A histidine flanked by two tyrosines marks this binding site on the pyruvate carboxyltransferase domain of homocitrate synthase from Pyrococcus horikoshii. A 63-residue minibinder lays two helices across the mostly helical surface around it. Every structure and outcome described here comes from computational prediction, not from measurement.

Target sequence: MILDSTLREGEQTPGVNYSPEQRLRIALALDEIGVDFIEVGHPAVSKDVFIGIKLIASQDLNANLLAHSRALLEDIDYVIQADVEWVGIFFCLSNACLRKRFRMSLSQALERISKAIEYAKDHGLKVRFTPEDTTRTEWENLRRAIELAKELKVDRISVADTTGGTHPLRFYTLVKKVVNFGIPVNVHCHNDLGLALANAIMGIEGGATVVDATVNGLGERAGIVDLAQIVTVLYYHYGVKKYRLDKLY

Starting binder: SREEIRRLMASLRRMLRRLERALAEVEASDEMDEEEREMRIMYLEQAIDAVEYLLAVLEAELQ

Here is the predicted structure of the unmutated complex.
């Protein structure tokens, strides 16, 4: 399956801001291609983003709609108000993030994550949990967070190569370890060293069932996996023919 | 483990063969317009490059 993040990861590109009408037009085009998920934006960021997300949610699209959210109840409230069924809750769990950015213990971070996930689930949302900067997060911290996510019945986990520099065998091994918890896995691979497609392939081989992509690989820094690249691999090697190749080329 | 790396390399070699076959078929096809053929060739070549890179990386790990 494919999650397109053009409207969220792509908007993190310097100089990219979608009007509500542009956001809607892009979502309609992505749904026509047949992507399984559309990450529609981060509704807490601005009124224009929220309005655009709500416009998309009012359509009768085939794709699953997912909104980005910090592990804050206020952010989740915006997802609920926008009528989006999936929330992607992210939190950075590396020792560096906990010490420097959040100034909290791992236990305090897990408590905040637990409250956010429980709140989202209590409001009928499906939850994707993302340990931000997954490839640089200590395994003990990841293990505890994923065990908590499993206990709370999180619907998907995202494994992120946020720096874009992870060695493909290391990435494969990490994805495989996360998949072994039994929660369906997304991979989100940045392209800073030209490795995004290679790491996405290794993620699939490690048992991930969703690849995050954007149109032309749009995103922060060097971007992520190009939507056309991954659809090509899915079509010709994996035999997945549901995506409209004629709309991509 | 070395066995896991070898299994992964075998899977990647099958992927490489399928992509190379697909590339040859697209290059020989007269059923699509020129622009579409060129785009399919480009993306297939990029996928082949990625798989060849992965095989080189895994081969180095076995040394």

Residues numbered up to 63 belong to the binder, and all higher numbers to the target. Each trial edits the template, meaning the best design so far, and is judged against it.

## Trial 1: Positions 15 and 61

Q: M15, in the first helix, rests against the target's I201, H237 and Y238, while E61, in the second, touches L169. What does M15R+E61W do?

A: It is predicted to impair binding greatly. R15 hydrogen-bonds to the H237 backbone but leaves I201 and Y238, and W61 still touches L169. Putting a charge in a largely nonpolar spot is a likely cost, though the edits are not separated.

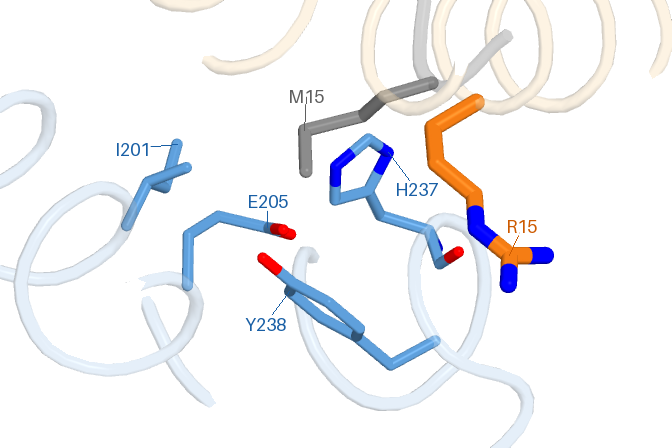
M15R, with the old side chain gray, the new one orange, and target residues I201, E205, H237 and Y238 blue. Only one of the repeated predictions is pictured each time, with dashes for its possible hydrogen bonds; the description keeps to bonds found in a majority of the models.

## Trial 2: Serine at 15

Q: What if M15S alone replaces the methionine that reaches I201, H237 and Y238?

A: The edit is computed to be strongly unfavorable. S15 hydrogen-bonds to H237 but no longer meets I201 or Y238, suggesting that a polar bond cannot replace methionine's hydrophobic reach.

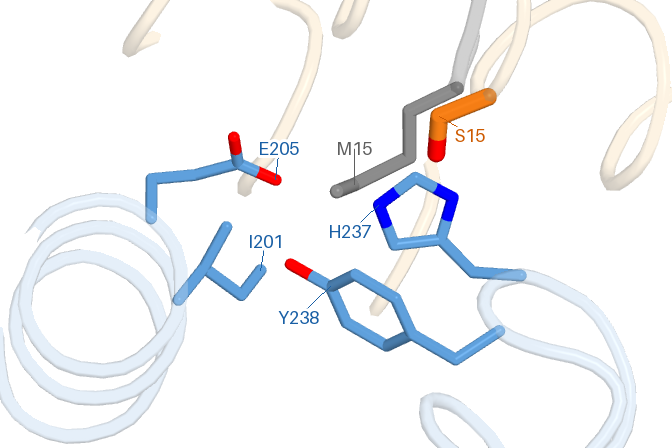
M15S beside target residues I201, E205, H237 and Y238.

## Trial 3: Tryptophan at 12

Q: L12, in the first helix, only grazes the target's I201 and M202. How does L12W fare?

A: A large loss of binding is predicted. The binder cannot be placed reliably, so there are no contacts to interpret. Tryptophan may be too bulky for this space.

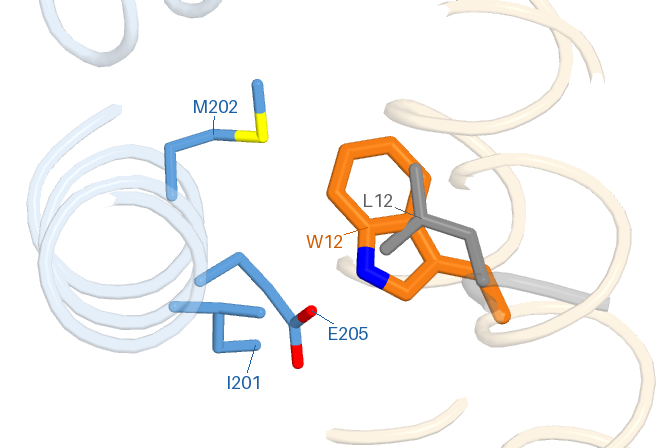
L12W with target residues I201, M202 and E205.

## Trial 4: Positions 39 and 46

Q: In the second helix, M39 touches the target's Y249 and Q46 hydrogen-bonds to Q229. What follows from M39F+Q46E?

A: The pair is computed to be unfavorable. F39 spreads over A228, L245, L248 and Y249, and E46 keeps the bond to Q229, but the binder's R18 loses a hydrogen bond to H237. That loss or the new negative charge may outweigh the added packing.

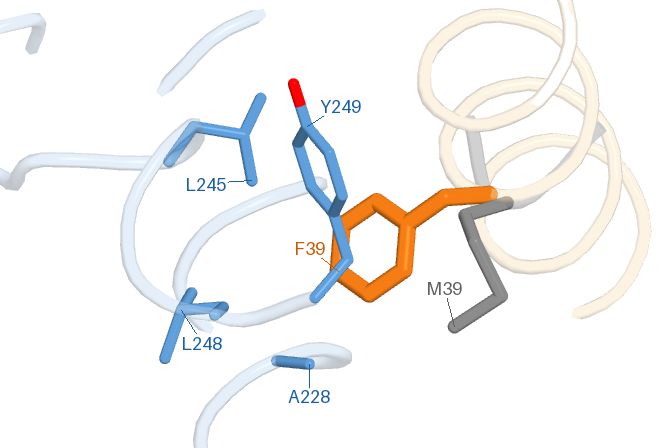
M39F among target residues A228, L245, L248 and Y249.

## Trial 5: Along the second helix

Q: L44 lies against the target's T232 and Y236, Y53 against L195, and E61 against L169. What does L44D+Y53F+E61W bring?

A: It is predicted to impair binding severely, and no dependable complex emerges. Burying aspartate's charge where leucine sits is a plausible cause, but no single edit can be blamed.

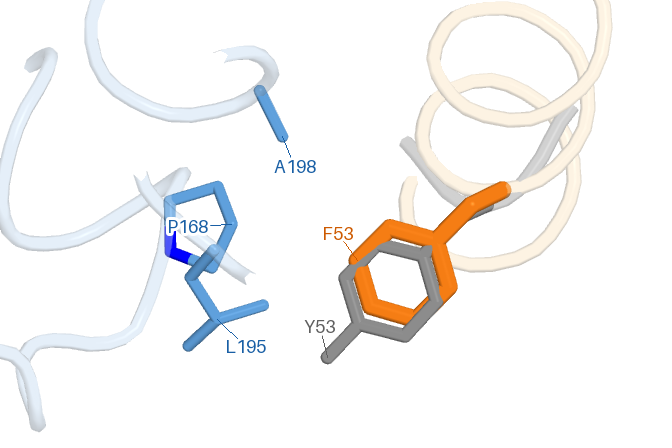
Y53F near target residues P168, L195 and A198.

## Trial 6: Asparagine at 15

Q: Asparagine is larger than serine and also uncharged. How does M15N compare with methionine against I201, H237 and Y238?

A: M15N is computed to be unfavorable, though less so than M15S. N15 hydrogen-bonds to H237 and gives up I201 and Y238. Arginine, serine and asparagine all share that loss, which points to a need for a long nonpolar side chain.

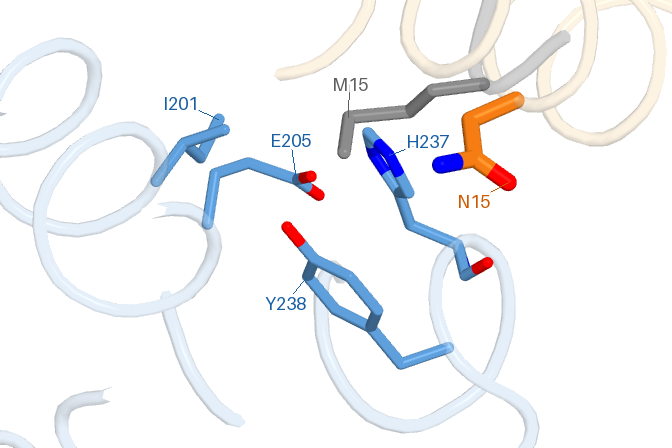
M15N beside target residues I201, E205, H237 and Y238.

## Trial 7: Positions 11 and 40

Q: S11, in the first helix, hydrogen-bonds to the target's E205. R40, in the second, bonds to Y236 and touches L245. What is the effect of S11V+R40I?

A: Predicted binding is greatly impaired. V11 hardly meets E205, and I40 lies against Y236 and Y249. Neither side chain can hydrogen-bond, and depriving the charged E205 of a polar partner may be part of the cost.

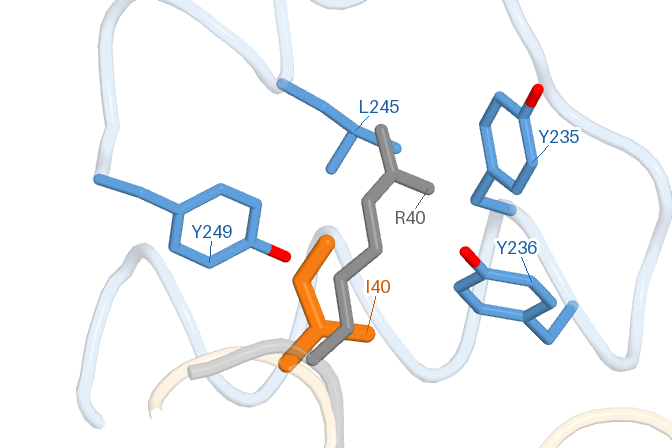
R40I with target residues Y235, Y236, L245 and Y249.

## Trial 8: Positions 4, 51 and 54

Q: E4 hydrogen-bonds to the target's Y172 and forms a salt bridge with K176. V51 skims I201, and L54 nestles among P168, A198, I201 and M202. What happens with E4L+V51F+L54I?

A: The combination is computed to be highly unfavorable and leaves the binder's placement uncertain. Leucine cannot make glutamate's polar bonds, and the other edits may crowd the hydrophobic patch, but these are inferences from chemistry alone.

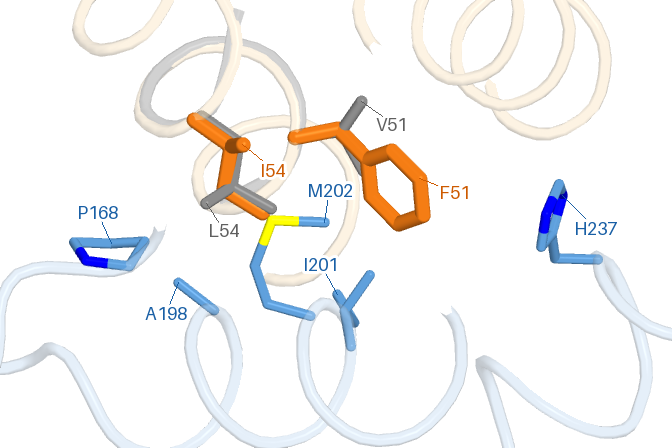
L54I and V51F with target residues P168, A198, I201, M202 and H237.

## Trial 9: Positions 11 and 39

Q: With S11 bonded to the target's E205 and M39 resting on Y249, what does S11R+M39F do?

A: It is predicted to improve binding, and both edits enter the template. R11 forms a salt bridge with E205, while F39 covers L248 as well as Y249. Charge pairing and broader nonpolar contact may both help, since neither edit is tested alone. The result also casts suspicion on Q46E in trial 4.

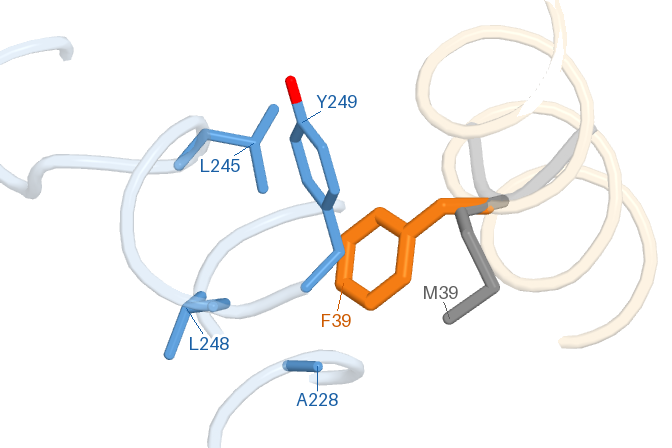
M39F with target residues A228, L245, L248 and Y249.

## Trial 10: Phenylalanine at 19

Q: L19, in the first helix, only brushes the target's Y236 and H237. What comes of L19F?

A: This edit is computed to be favorable and is carried forward. F19 settles against V233, Y236 and H237, so the larger ring probably fills space that leucine leaves open.

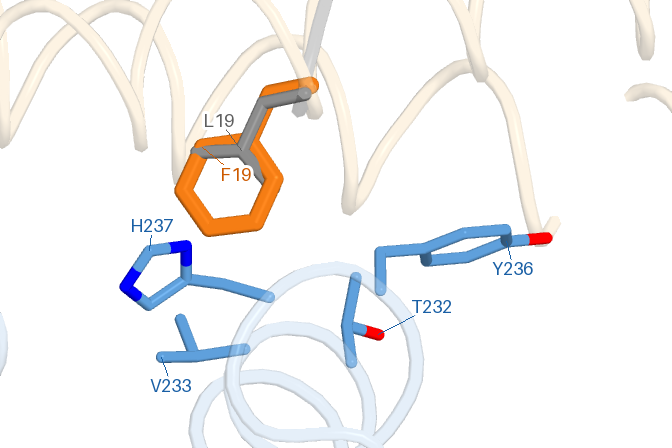
L19F beside target residues T232, V233, Y236 and H237.

## Trial 11: Two arginines

Q: R18 hydrogen-bonds to both the backbone and side chain of the target's H237, and R40 bonds to Y236. How does R18F+R40K fare?

A: Together the edits are predicted to impair binding. F18 touches H237 without bonding to it, and K40 scarcely reaches Y236. The missing hydrogen bonds, perhaps chiefly those to H237, are the likely reason.

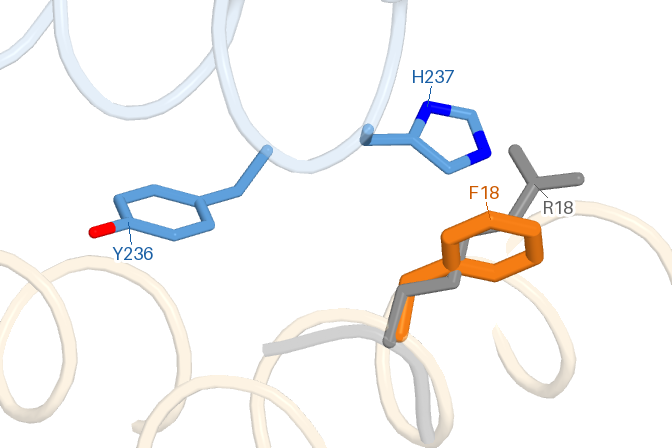
R18F next to target residues Y236 and H237.

## Trial 12: Positions 18, 19 and 43

Q: R18 bonds to H237, and F19 meets V233, Y236 and H237. Y43, in the second helix, bonds to D226 and lies over A228, Q229 and T232. What does R18N+F19L+Y43N change?

A: Predicted binding is about the same, so the template stays. N18 keeps a hydrogen bond to H237, L19 only grazes Y236, and N43 retains A228 and T232. Small gains elsewhere, such as A50 against A198, may offset the lost ring, but the contacts do not fully explain the tie.

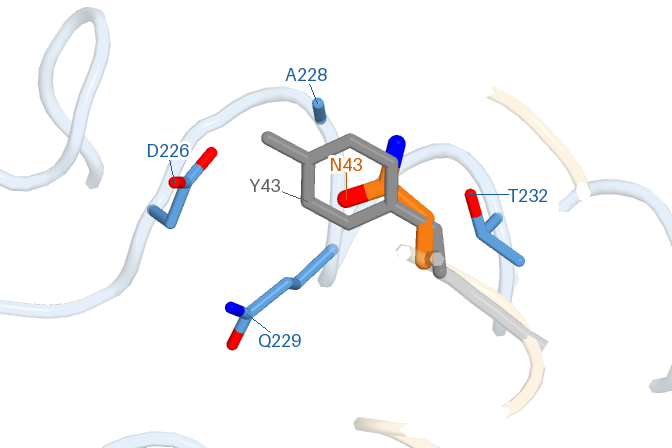
Y43N with target residues D226, A228, Q229 and T232.

## Trial 13: Methionine at 43

Q: Y43 offers its hydroxyl to D226 and covers A228, Q229 and T232. What does Y43M do on its own?

A: It is computed to be neutral and is not kept. M43 covers the same residues without bonding to D226, suggesting that this bond is dispensable.

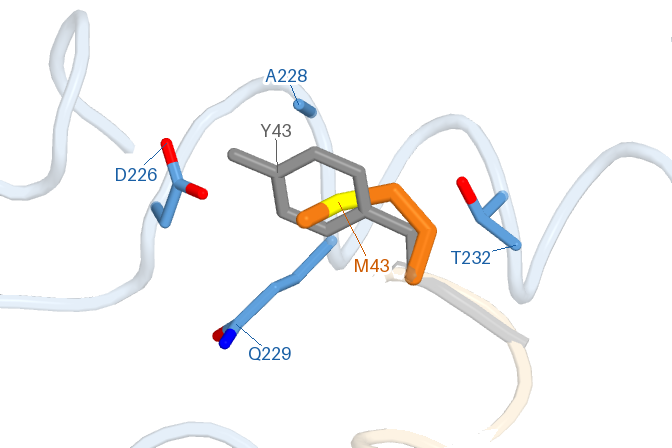
Y43M with target residues D226, A228, Q229 and T232.

## Trial 14: Positions 11, 18 and 39

Q: R11 pairs with the target's E205, R18 bonds to H237, and F39 contacts A228, L248 and Y249. What results from R11S+R18K+F39M?

A: The set is predicted to impair binding. S11 trades the salt bridge for a hydrogen bond, K18 bonds only to the backbone of H237, and M39 keeps just Y249. Undoing trial 9 probably matters, although lysine may contribute.

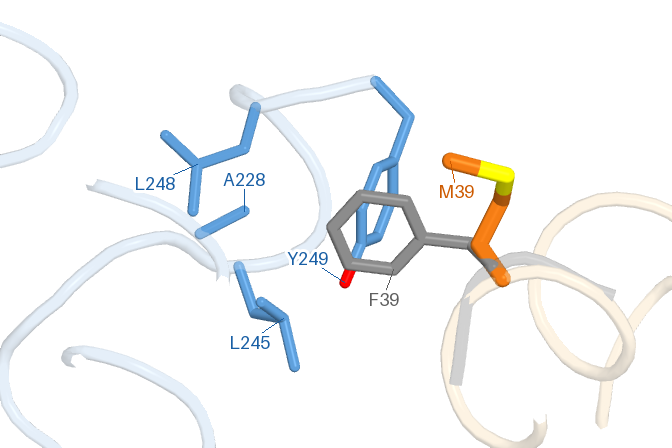
F39M among target residues A228, L245, L248 and Y249.

## Trial 15: Positions 18, 43 and 53

Q: R18 bonds to the target's H237, Y43 spans D226, A228, Q229 and T232, and Y53 leans on L195. How does R18D+Y43N+Y53F turn out?

A: It is computed to be slightly favorable, and all three edits join the template. D18 hydrogen-bonds to H237, N43 touches A228 and T232, and F53 stays on L195. Histidine can partner an acid, and phenylalanine suits a leucine neighbor, but the small gain cannot be assigned to one edit.

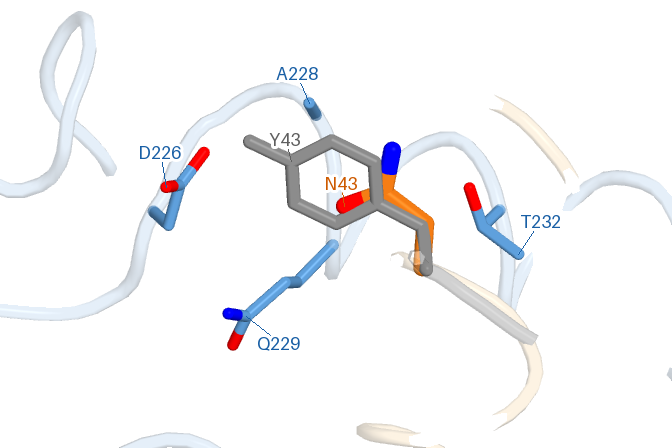
Y43N beside target residues D226, A228, Q229 and T232.

## Trial 16: Positions 19 and 40

Q: F19 sits against the target's V233, Y236 and H237, and R40 bonds to Y236. What about F19L+R40E?

A: Little change in binding is predicted, and the template stands. L19 makes only glancing contact with Y236, and E40 touches L245 instead of bonding to Y236. Given trial 10, the contacts leave this tolerance unexplained.

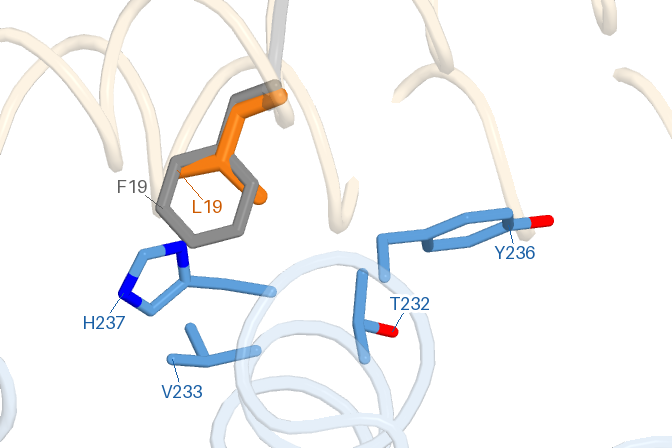
F19L with target residues T232, V233, Y236 and H237.

## Trial 17: Tyrosine at 43

Q: N43 touches the target's A228 and T232. What happens when N43Y restores the starting residue?

A: Computed binding hardly moves, so N43 remains. Y43 regains the bond to D226 and contact with Q229, while A50 loses contact with A198. This position appears to accept quite different side chains.

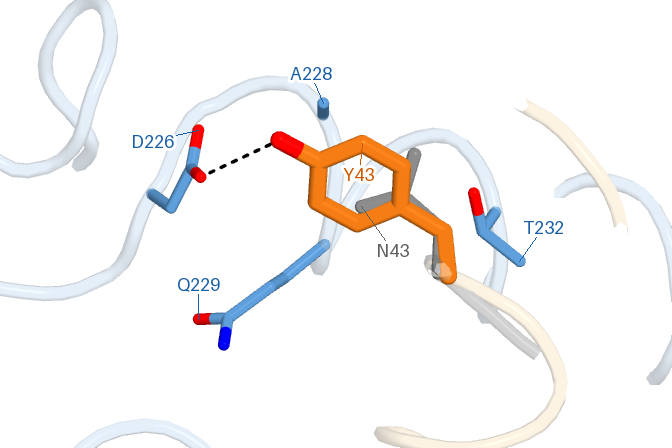
N43Y with target residues D226, A228, Q229 and T232.

## Trial 18: Positions 36, 54 and 58

Q: Along the second helix, E36 touches Y249, L54 sits among P168, A198, I201 and M202, and L58 meets L169. What does E36Y+L54W+L58I do?

A: It is predicted to impair binding greatly. Y36 adds L245 and D246, W54 gains L195 and a bond to the A198 backbone but loses I201, and I58 stays on L169. These contacts do not explain so large a drop, though tryptophan may fit poorly in leucine's place.

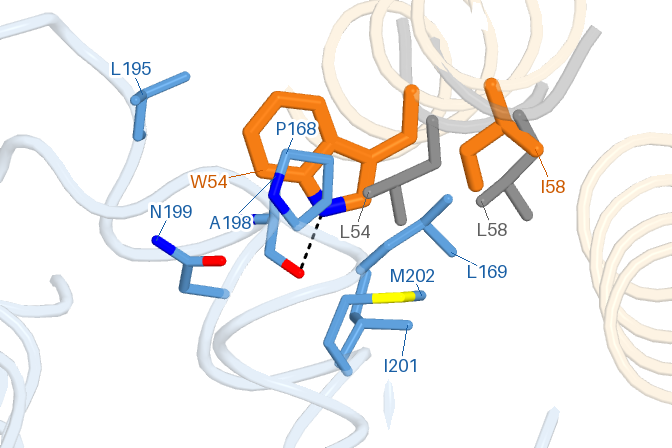
L54W and L58I with target residues P168, L169, L195, A198, I201 and M202.

## The resulting design

The best design is the template from trial 15, which carries S11R+R18D+L19F+M39F+Y43N+Y53F. It is predicted to bind far better than the start, and its interface is modelled with confidence.

Final binder: SREEIRRLMARLRRMLRDFERALAEVEASDEMDEEEREFRIMNLEQAIDAVEFLLAVLEAELQ

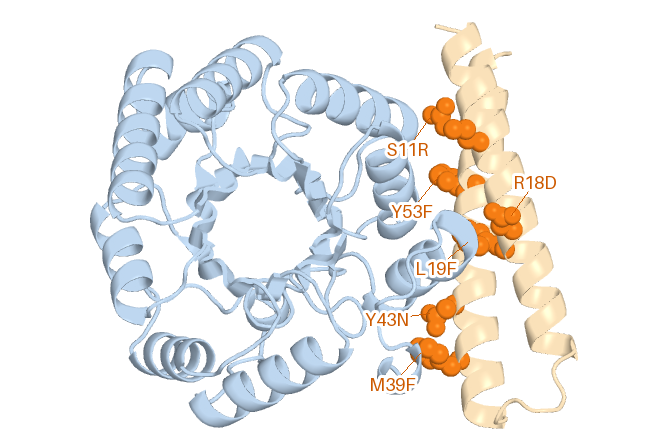
The whole final complex, with the target pale blue, the binder pale orange, and side chains that differ from the start as orange spheres.

## What this target wants

On the binder's first helix, the predictions favor a long nonpolar residue at 15, as methionine provides against I201, H237 and Y238. They also favor phenylalanine at 19 beside V233 and Y236, although its removal is tolerated alongside other edits. Combined edits point to arginine at 11 opposite E205, and a side chain at 18 that can hydrogen-bond to the H237 ring, with no positive charge required.

On the second helix, the predictions favor phenylalanine at 39 against L248 and Y249, at least together with R11. Position 43 accepts tyrosine, methionine or asparagine. Leucines at 44 and 54 seem worth keeping for their hydrophobic contacts, though they are changed only in combinations.

The clearest things to avoid are polar residues at 15 and tryptophan at 12. Less certainly, the predictions disfavor acids at 44 and 46, bulky rings at 51 and 54, and nonpolar replacements at 4, 11 and 18.